Interviewer: How does a small protein grip a surface of strands and loops that mixes greasy side chains, charges and backbone groups that water would otherwise satisfy? That is the problem on this C1q domain-containing protein from Mytilus edulis.

The target sequence is: MDTKDKDLHRSVAALSIRVLNVENIVSNIKNKPDRKIISIYAGIDGPIHANKKFNFGDGGGYYVMNFPGQILGISLVSLRTNTNHIEVWITVNNKLISYAILLNSGVTHTYHNYRTPPPIQVKAGDLISFISMSDNSTCINTLVSAVIELFL

The starting minibinder, of 79 residues, is: MTPEELVEIFREAFKKLSKGVDEALMYFDEEGNLFMDTPDGTIFELSPDDPDIVTIRTPDGTVTQMSREAFMALMEALA

Predicted starting complex, target first:
């Protein structure tokens, strides 16, 4: 095998490694399980009071988990005219103190996508609710949402 | 100390920090310790078994402890 044939063999080997790397990347993409992601939303129109439950779209104060899952992220937006903060807690099965989002004076919205703290683990049949732990008579419209991964 | 009393401590601390902090996240672990995460990655911790000590974990991994009274004075000074 002369020098030109050895250079060709090296080139073919290098290309083969690159092709295998691309094939592995494509395989990982194709084999990645589909995430089942939902968003739930609850709101309060007008004034907010401590211990007031946010209402889901059906007017009820709870979202019932149909599958086990984890809460991946939470967001809060509040239109208000004063500088008072907004404090909203997530509850699971009426445990008031699972997580809270505090929105400071002059801030209209925030979100948190979790790595710290870890996502909230929830089971099928769990009741999710959002509850205000703040008073703000100048609130016009406040919306909280959560992004949930379902474990099918 | 009750979970509600722990939350009140960190609620008051958050109010004092408001000039530099737009939002925070509070949560409990399985042992009932209360945490407050701020956007810069600093984590404050308060234990129901030793509520007179606040633990502060900075993003670089440094762990500092101070008395609750010193913590609240620090929060007021930073306001």
């Amino acid at each position: 095998m002369d020098t030109k044939d050895k250079d060709l063999h090296r080139s073919v080997a290098a290309l083969s490694i690159r092709v295998l790397n691309v094939e592995n990347i494509v395989s990982n993409i194709k084999n990645k399980p589909d995430r089942k992601i939902i968003s739930i939303y609850a709101g309060i129109d007008g004034p907010i009071h401590a211990n007031k439950k946010f209402n889901f779209g059906d007017g009820g104060g709870y979202y019932v988990m149909n599958f086990p899952g984890q809460i991946l992220g939470i967001s809060l937006v509040s239109l208000r005219t004063n500088t008072n903060h907004i404090e909203v807690w997530i509850t699971v099965n009426n445990k008031l103190i699972s997580y809270a989002i505090l929105l400071n004076s002059g801030v209209t919205h925030t979100y948190h996508n979790y790595r710290t703290p870890p996502p909230i683990q929830v089971k099928a049949g769990d009741l999710i609710s959002f509850i205000s732990m703040s008073d703000n008579s100048t609130c016009i419209n406040t919306l909280v949402s959560a992004v949930i991964e379902l474990f099918l | 100390m009750t979970p509600e009393e722990l939350v009140e401590i960190f609620r008051e601390a958050f109010k004092k920090l408001s000039k530099g902090v737009d939002e925070a996240l509070m949560y409990f672990d399985e042992e009932g310790n209360l945490f407050m995460d701020t956007p810069d990655g600093t984590i404050f911790e308060l234990s129901p078994d030793d509520p007179d000590i606040v633990t502060i974990r900075t993003p670089d991994g440094t762990v500092t402890q101070m008395s609750r009274e010193a913590f609240m004075a620090l929060m007021e000074a930073l306001a």

Designer: Every structure and outcome here is a prediction, and none rests on a binding measurement. The binder's first strand pairs with a target strand, with its first helix alongside. Residues numbered 85 and above are the target's; the others discussed are the binder's. Each step is compared with the incumbent, the best design so far.

Interviewer: Take A24→Y with M26→R. In the first strand, A24 and M26 form backbone hydrogen bonds with target L102 and A100 respectively, and M26 lies against W89, A100 and L102.

Designer: The predicted loss is large, and no reliable pose emerges. Added bulk or a charge on that hydrophobic patch could be responsible.

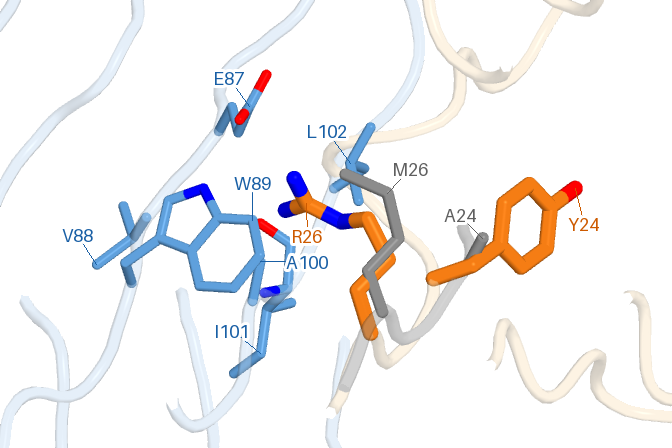
A24→Y and M26→R overlaid on the earlier pose near target W89, A100 and L102, with old side chains gray, new ones orange and target residues blue. The close-ups each come from a single predicted structure, whose polar contacts are dashed; the description keeps to bonds found in a majority of the models.

Interviewer: What about M26→H with K15→L, where the helix lysine touches target H85?

Designer: It ranks far worse, and its placement is uncertain. Histidine may be too polar and rigid here, though its effect is not isolated.

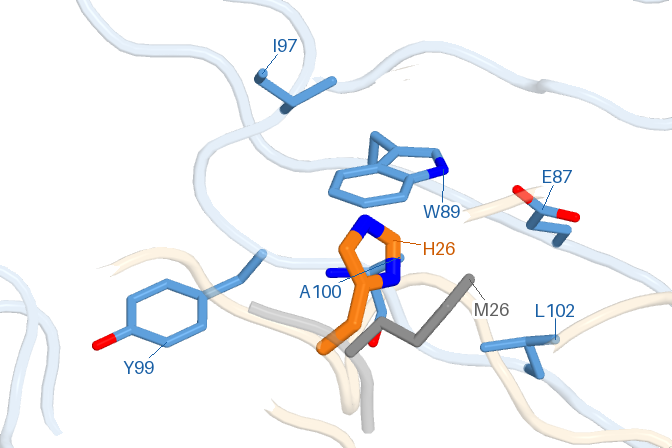
M26→H overlaid on the earlier pose near target W89, A100 and L102.

Interviewer: And M26→L with F28→V? Both original strand residues contact target W89.

Designer: Predicted affinity is lower, with no dependable pose. Both replacements are hydrophobic, so shape or reach may matter too.

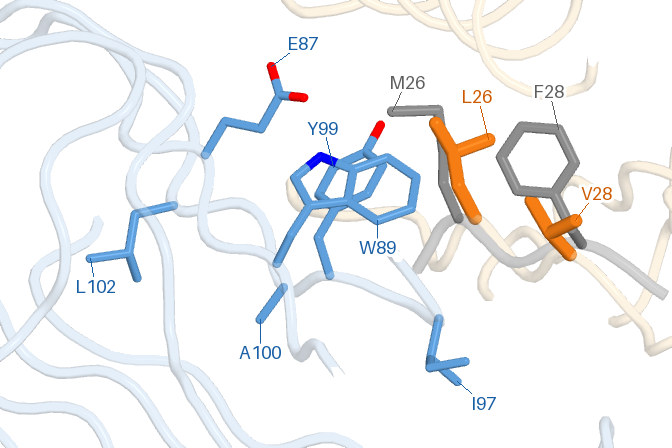
M26→L and F28→V near target W89, A100 and L102.

Interviewer: Suppose F28→S alone removes that ring beside W89.

Designer: The ranking is about unchanged, so the incumbent stays. Serine grazes target S98, and binder R11 loses its packing against E87. The ring appears dispensable.

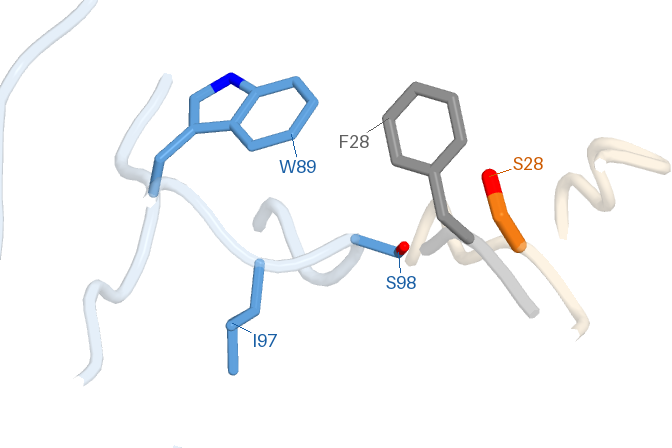
F28→S near target W89 and S98.

Interviewer: R11, in the first helix, forms a salt bridge with target E87. What does R11→K do?

Designer: It is predicted to destabilize the complex, leaving the pose unresolved. Lysine keeps the charge, so arginine's reach or broader hydrogen bonding may count.

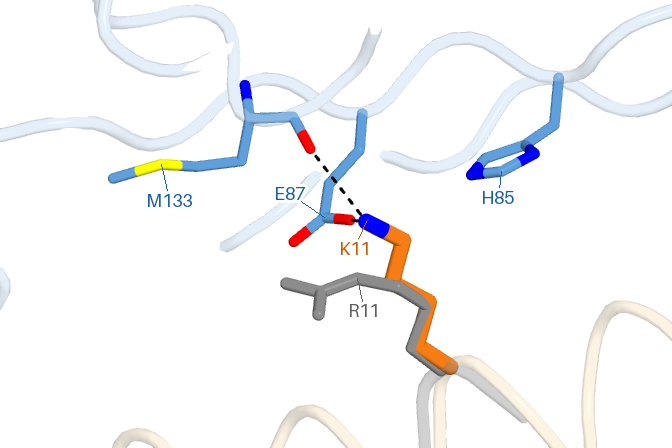
R11→K near target H85, E87 and M133.

Interviewer: Strand residue Y27 rests against target Y99 and P117. How does Y27→N fare?

Designer: It is expected to be a much weaker binder. No pose is trustworthy, but a small amide probably cannot cover those rings as tyrosine does.

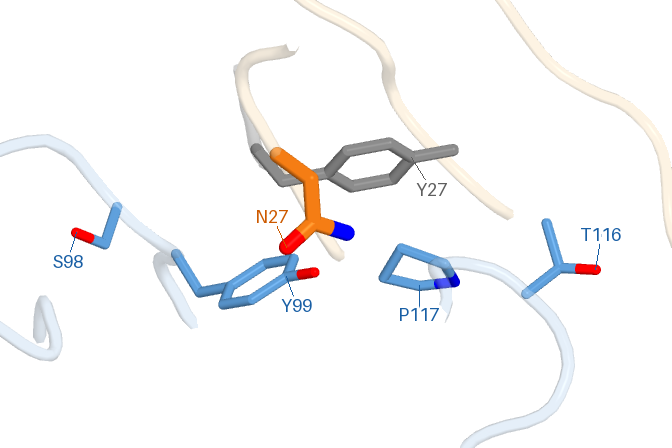
Y27→N overlaid on the earlier pose near target Y99 and P117.

Interviewer: Consider E23→F with R57→T. E23, in the first strand, hydrogen-bonds to target T110; R57, in the fourth, has no steady target contact.

Designer: That is a predicted gain, and both are carried forward. F23 lies against T110 without the hydrogen bond, while T57 stays off the interface. A ring may suit that surface better than a charge, but the credit cannot be divided.

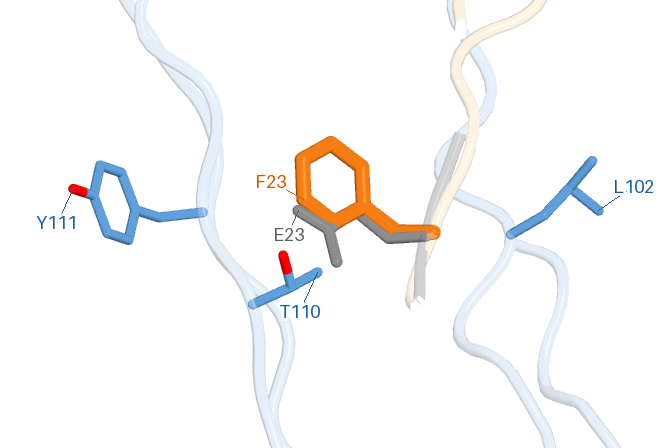
E23→F near target L102, T110 and Y111.

Interviewer: In this incumbent, Y27 meets target S98 and P117. What about Y27→M?

Designer: It ranks worse. Methionine reaches Y99, P117 and P118, so the contacts alone do not explain it. A flat, rigid ring may fit better.

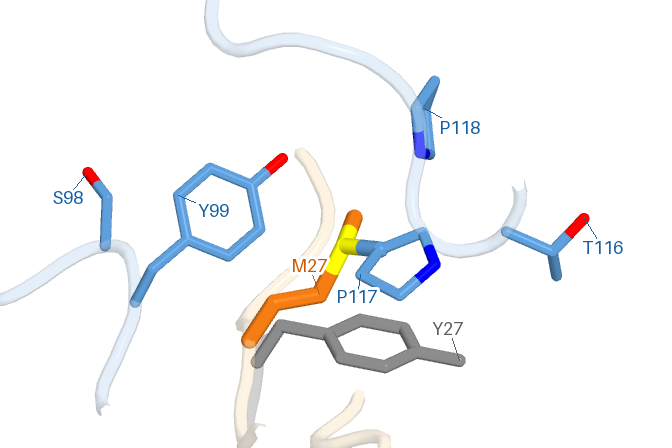
Y27→M near target Y99, P117 and P118.

Interviewer: And A24→W with L25→Y? A24 brushes target A100 and I101, while L25 contacts H112 and P117.

Designer: Predicted affinity is far lower, with no settled placement. The larger rings may crowd the paired strands.

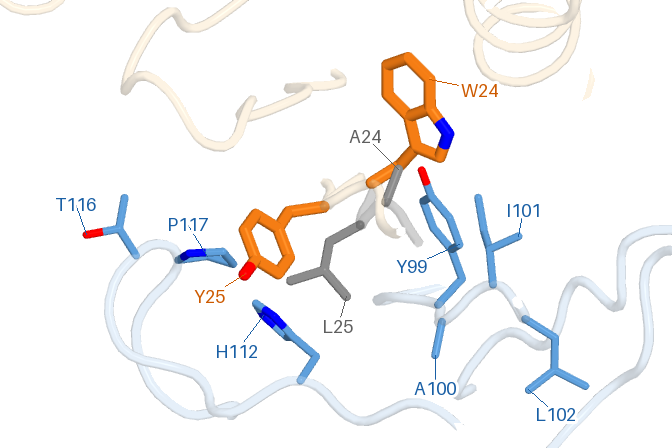
A24→W and L25→Y near target A100, I101, H112 and P117.

Interviewer: L78→A shortens a second-helix residue that has no persistent target contact.

Designer: The prediction is essentially neutral, and L78 stays. Alanine makes no steady contact either, which probably explains it.

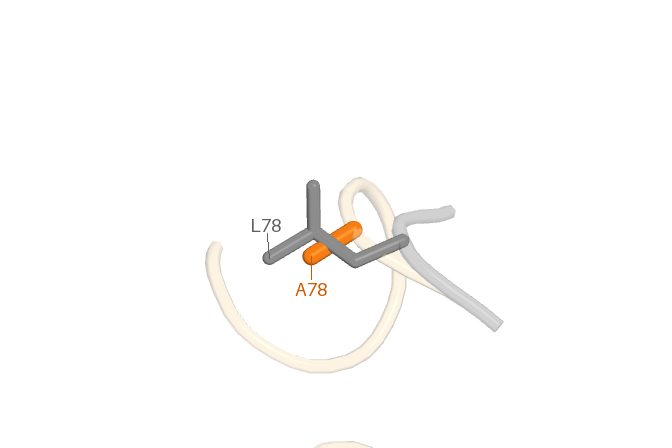
L78→A, with no target residue close enough to draw.

Interviewer: What of S18→Y with M26→Y? Loop residue S18 hydrogen-bonds to target N104, and M26 leans on W89.

Designer: The pair is predicted to destabilize the complex greatly, and no clear pose results. A lost hydrogen bond or crowding at either site could contribute.

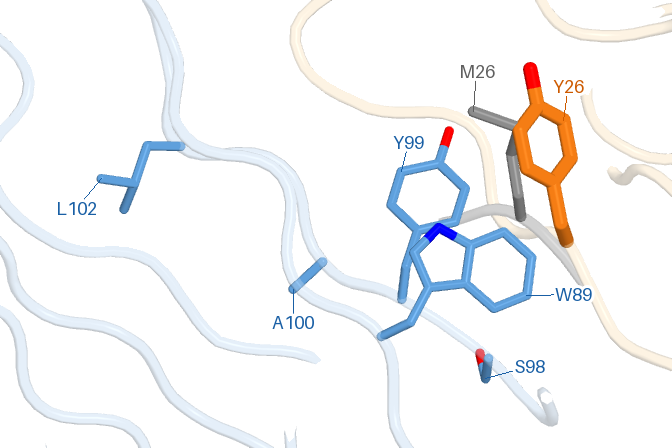
M26→Y near target W89, A100 and L102.

Interviewer: P39→S alters a loop residue with no regular partner on the target.

Designer: This is expected to be a stronger binder and becomes the incumbent. S39 lightly touches target Y111 and Y114. Binder D22 gains packing and a hydrogen bond with Y111, and L17 a backbone hydrogen bond to N104, while F28 loses its packing on W89. Removing proline may let neighboring loops settle.

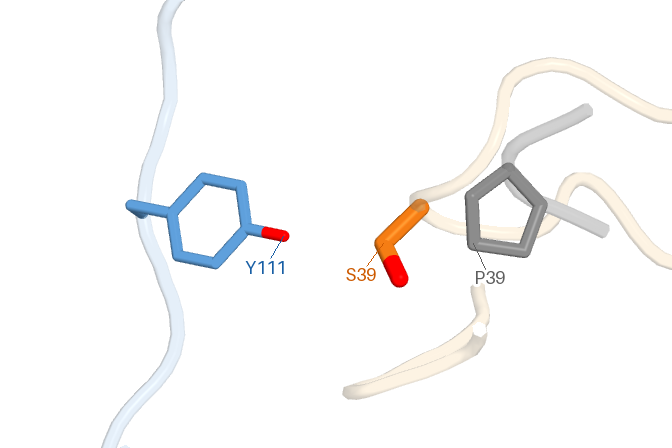
P39→S near target Y111.

Interviewer: Now F23→L with Y27→I. F23 contacts target L103, T110 and Y111; Y27 contacts Y99 and P118.

Designer: The variant ranks far worse and cannot be placed reliably. Branched side chains may cover these surfaces less well than rings, though either replacement could dominate.

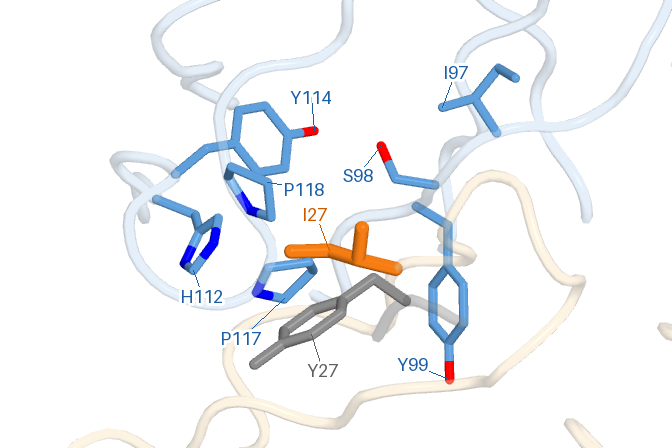
Y27→I near target Y99, P117 and P118.

Interviewer: D37, in the second strand, makes a salt bridge with target R115. What follows from D37→P?

Designer: A large predicted loss, with no convincing pose. Proline removes both the charge and a backbone hydrogen-bond donor, and may distort the strand.

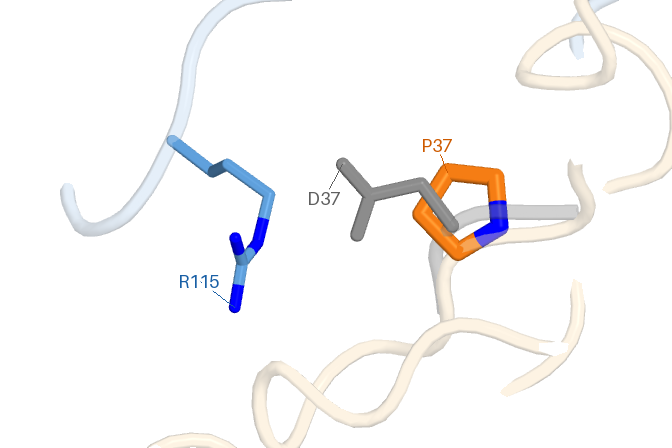
D37→P overlaid on the earlier pose near target R115.

Interviewer: And F14→E, where the helix ring meets target L102, L103 and N104?

Designer: Predicted affinity is much lower, and the arrangement is uncertain. Burying a carboxylate against that largely nonpolar surface is probably costly.

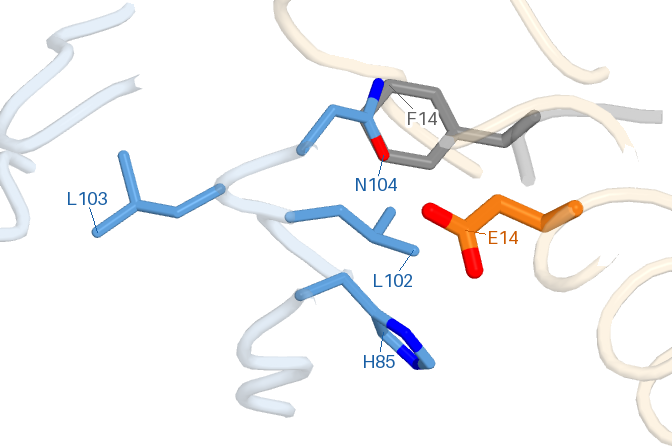
F14→E near target L102, L103 and N104.

Interviewer: F28→S returns, with I43→T. F28 now only skims target W89 and S98, and I43, in the third strand, lies against R115.

Designer: Together they are predicted to stabilize the complex, and both are kept. S28 hydrogen-bonds to S98, including backbone to backbone. T43 hydrogen-bonds to R115, which loses its salt bridge with binder D37. Since F28→S alone is neutral in the starting design, the gain may depend on T43 or the intervening replacements.

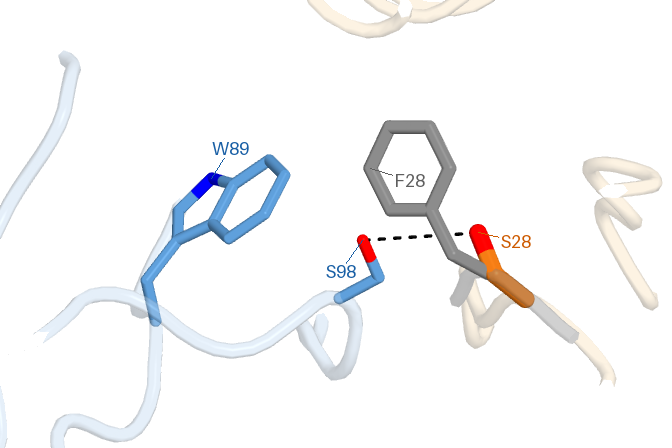
F28→S near target W89 and S98.

Interviewer: What about F14→V with D22→I? F14 touches target H85, L102, L103 and N104. Loop residue D22 contacts V107 and hydrogen-bonds to Y111 and the N104 backbone.

Designer: It is expected to be a far weaker binder. V14 scarcely reaches L102, and I22 keeps N104 and V107 but loses Y111. Binder K15, M26 and D37 also lose their packing on H85, W89 and R115 respectively. A smaller helix anchor, the missing hydrogen bond, or both may loosen the interface.

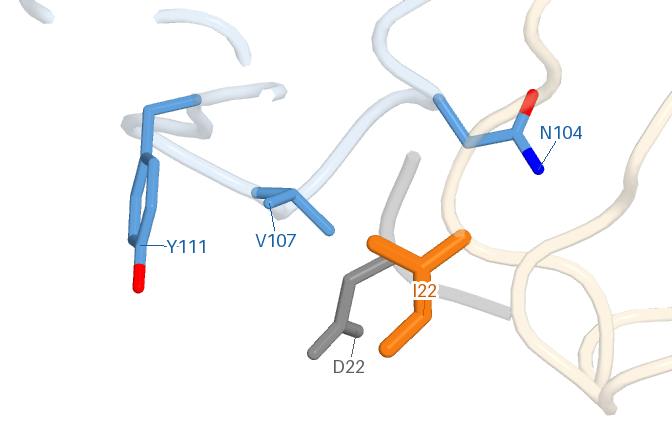
D22→I near target N104, V107 and Y111.

Interviewer: Which design comes out best overall?

Designer: The one carrying E23→F, F28→S, P39→S, I43→T and R57→T. It ranks far better than the start, and its interface is confidently predicted.

Its sequence is: MTPEELVEIFREAFKKLSKGVDFALMYSDEEGNLFMDTSDGTTFELSPDDPDIVTITTPDGTVTQMSREAFMALMEALA

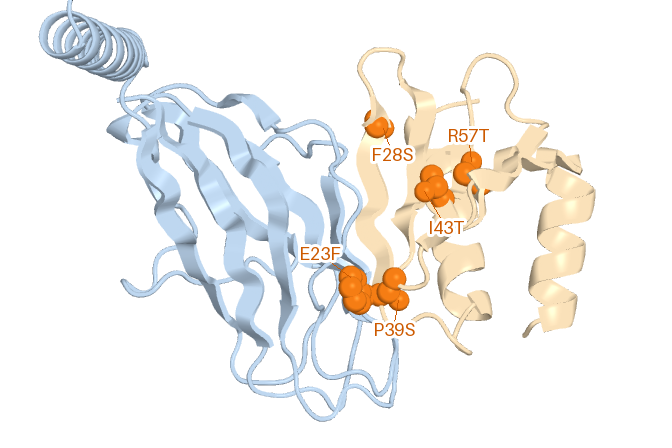
The whole final complex, with the target pale blue, the binder pale orange and side chains that differ from the start as orange spheres.

Interviewer: So what does this target want from a binder?

Designer: The predictions favor backbone pairing from binder positions 22, 24, 26 and 28 to target N104, L102, A100 and S98. Around it they favor aromatic rings: F14 against L102 and L103, F23 against T110 and Y111, and Y27 against Y99, P117 and P118. Small A24 and flexible, hydrophobic M26 look worth keeping, although positions 23, 24 and 26 change only in paired replacements.

At the edges they favor polar partners: R11 for target E87, D22 and S39 near Y111, S28 for S98 and T43 for R115. They disfavor a negative charge at 14, lysine at 11, nonaromatic residues at 27, proline at 37 and, less certainly, added bulk at 24 to 26.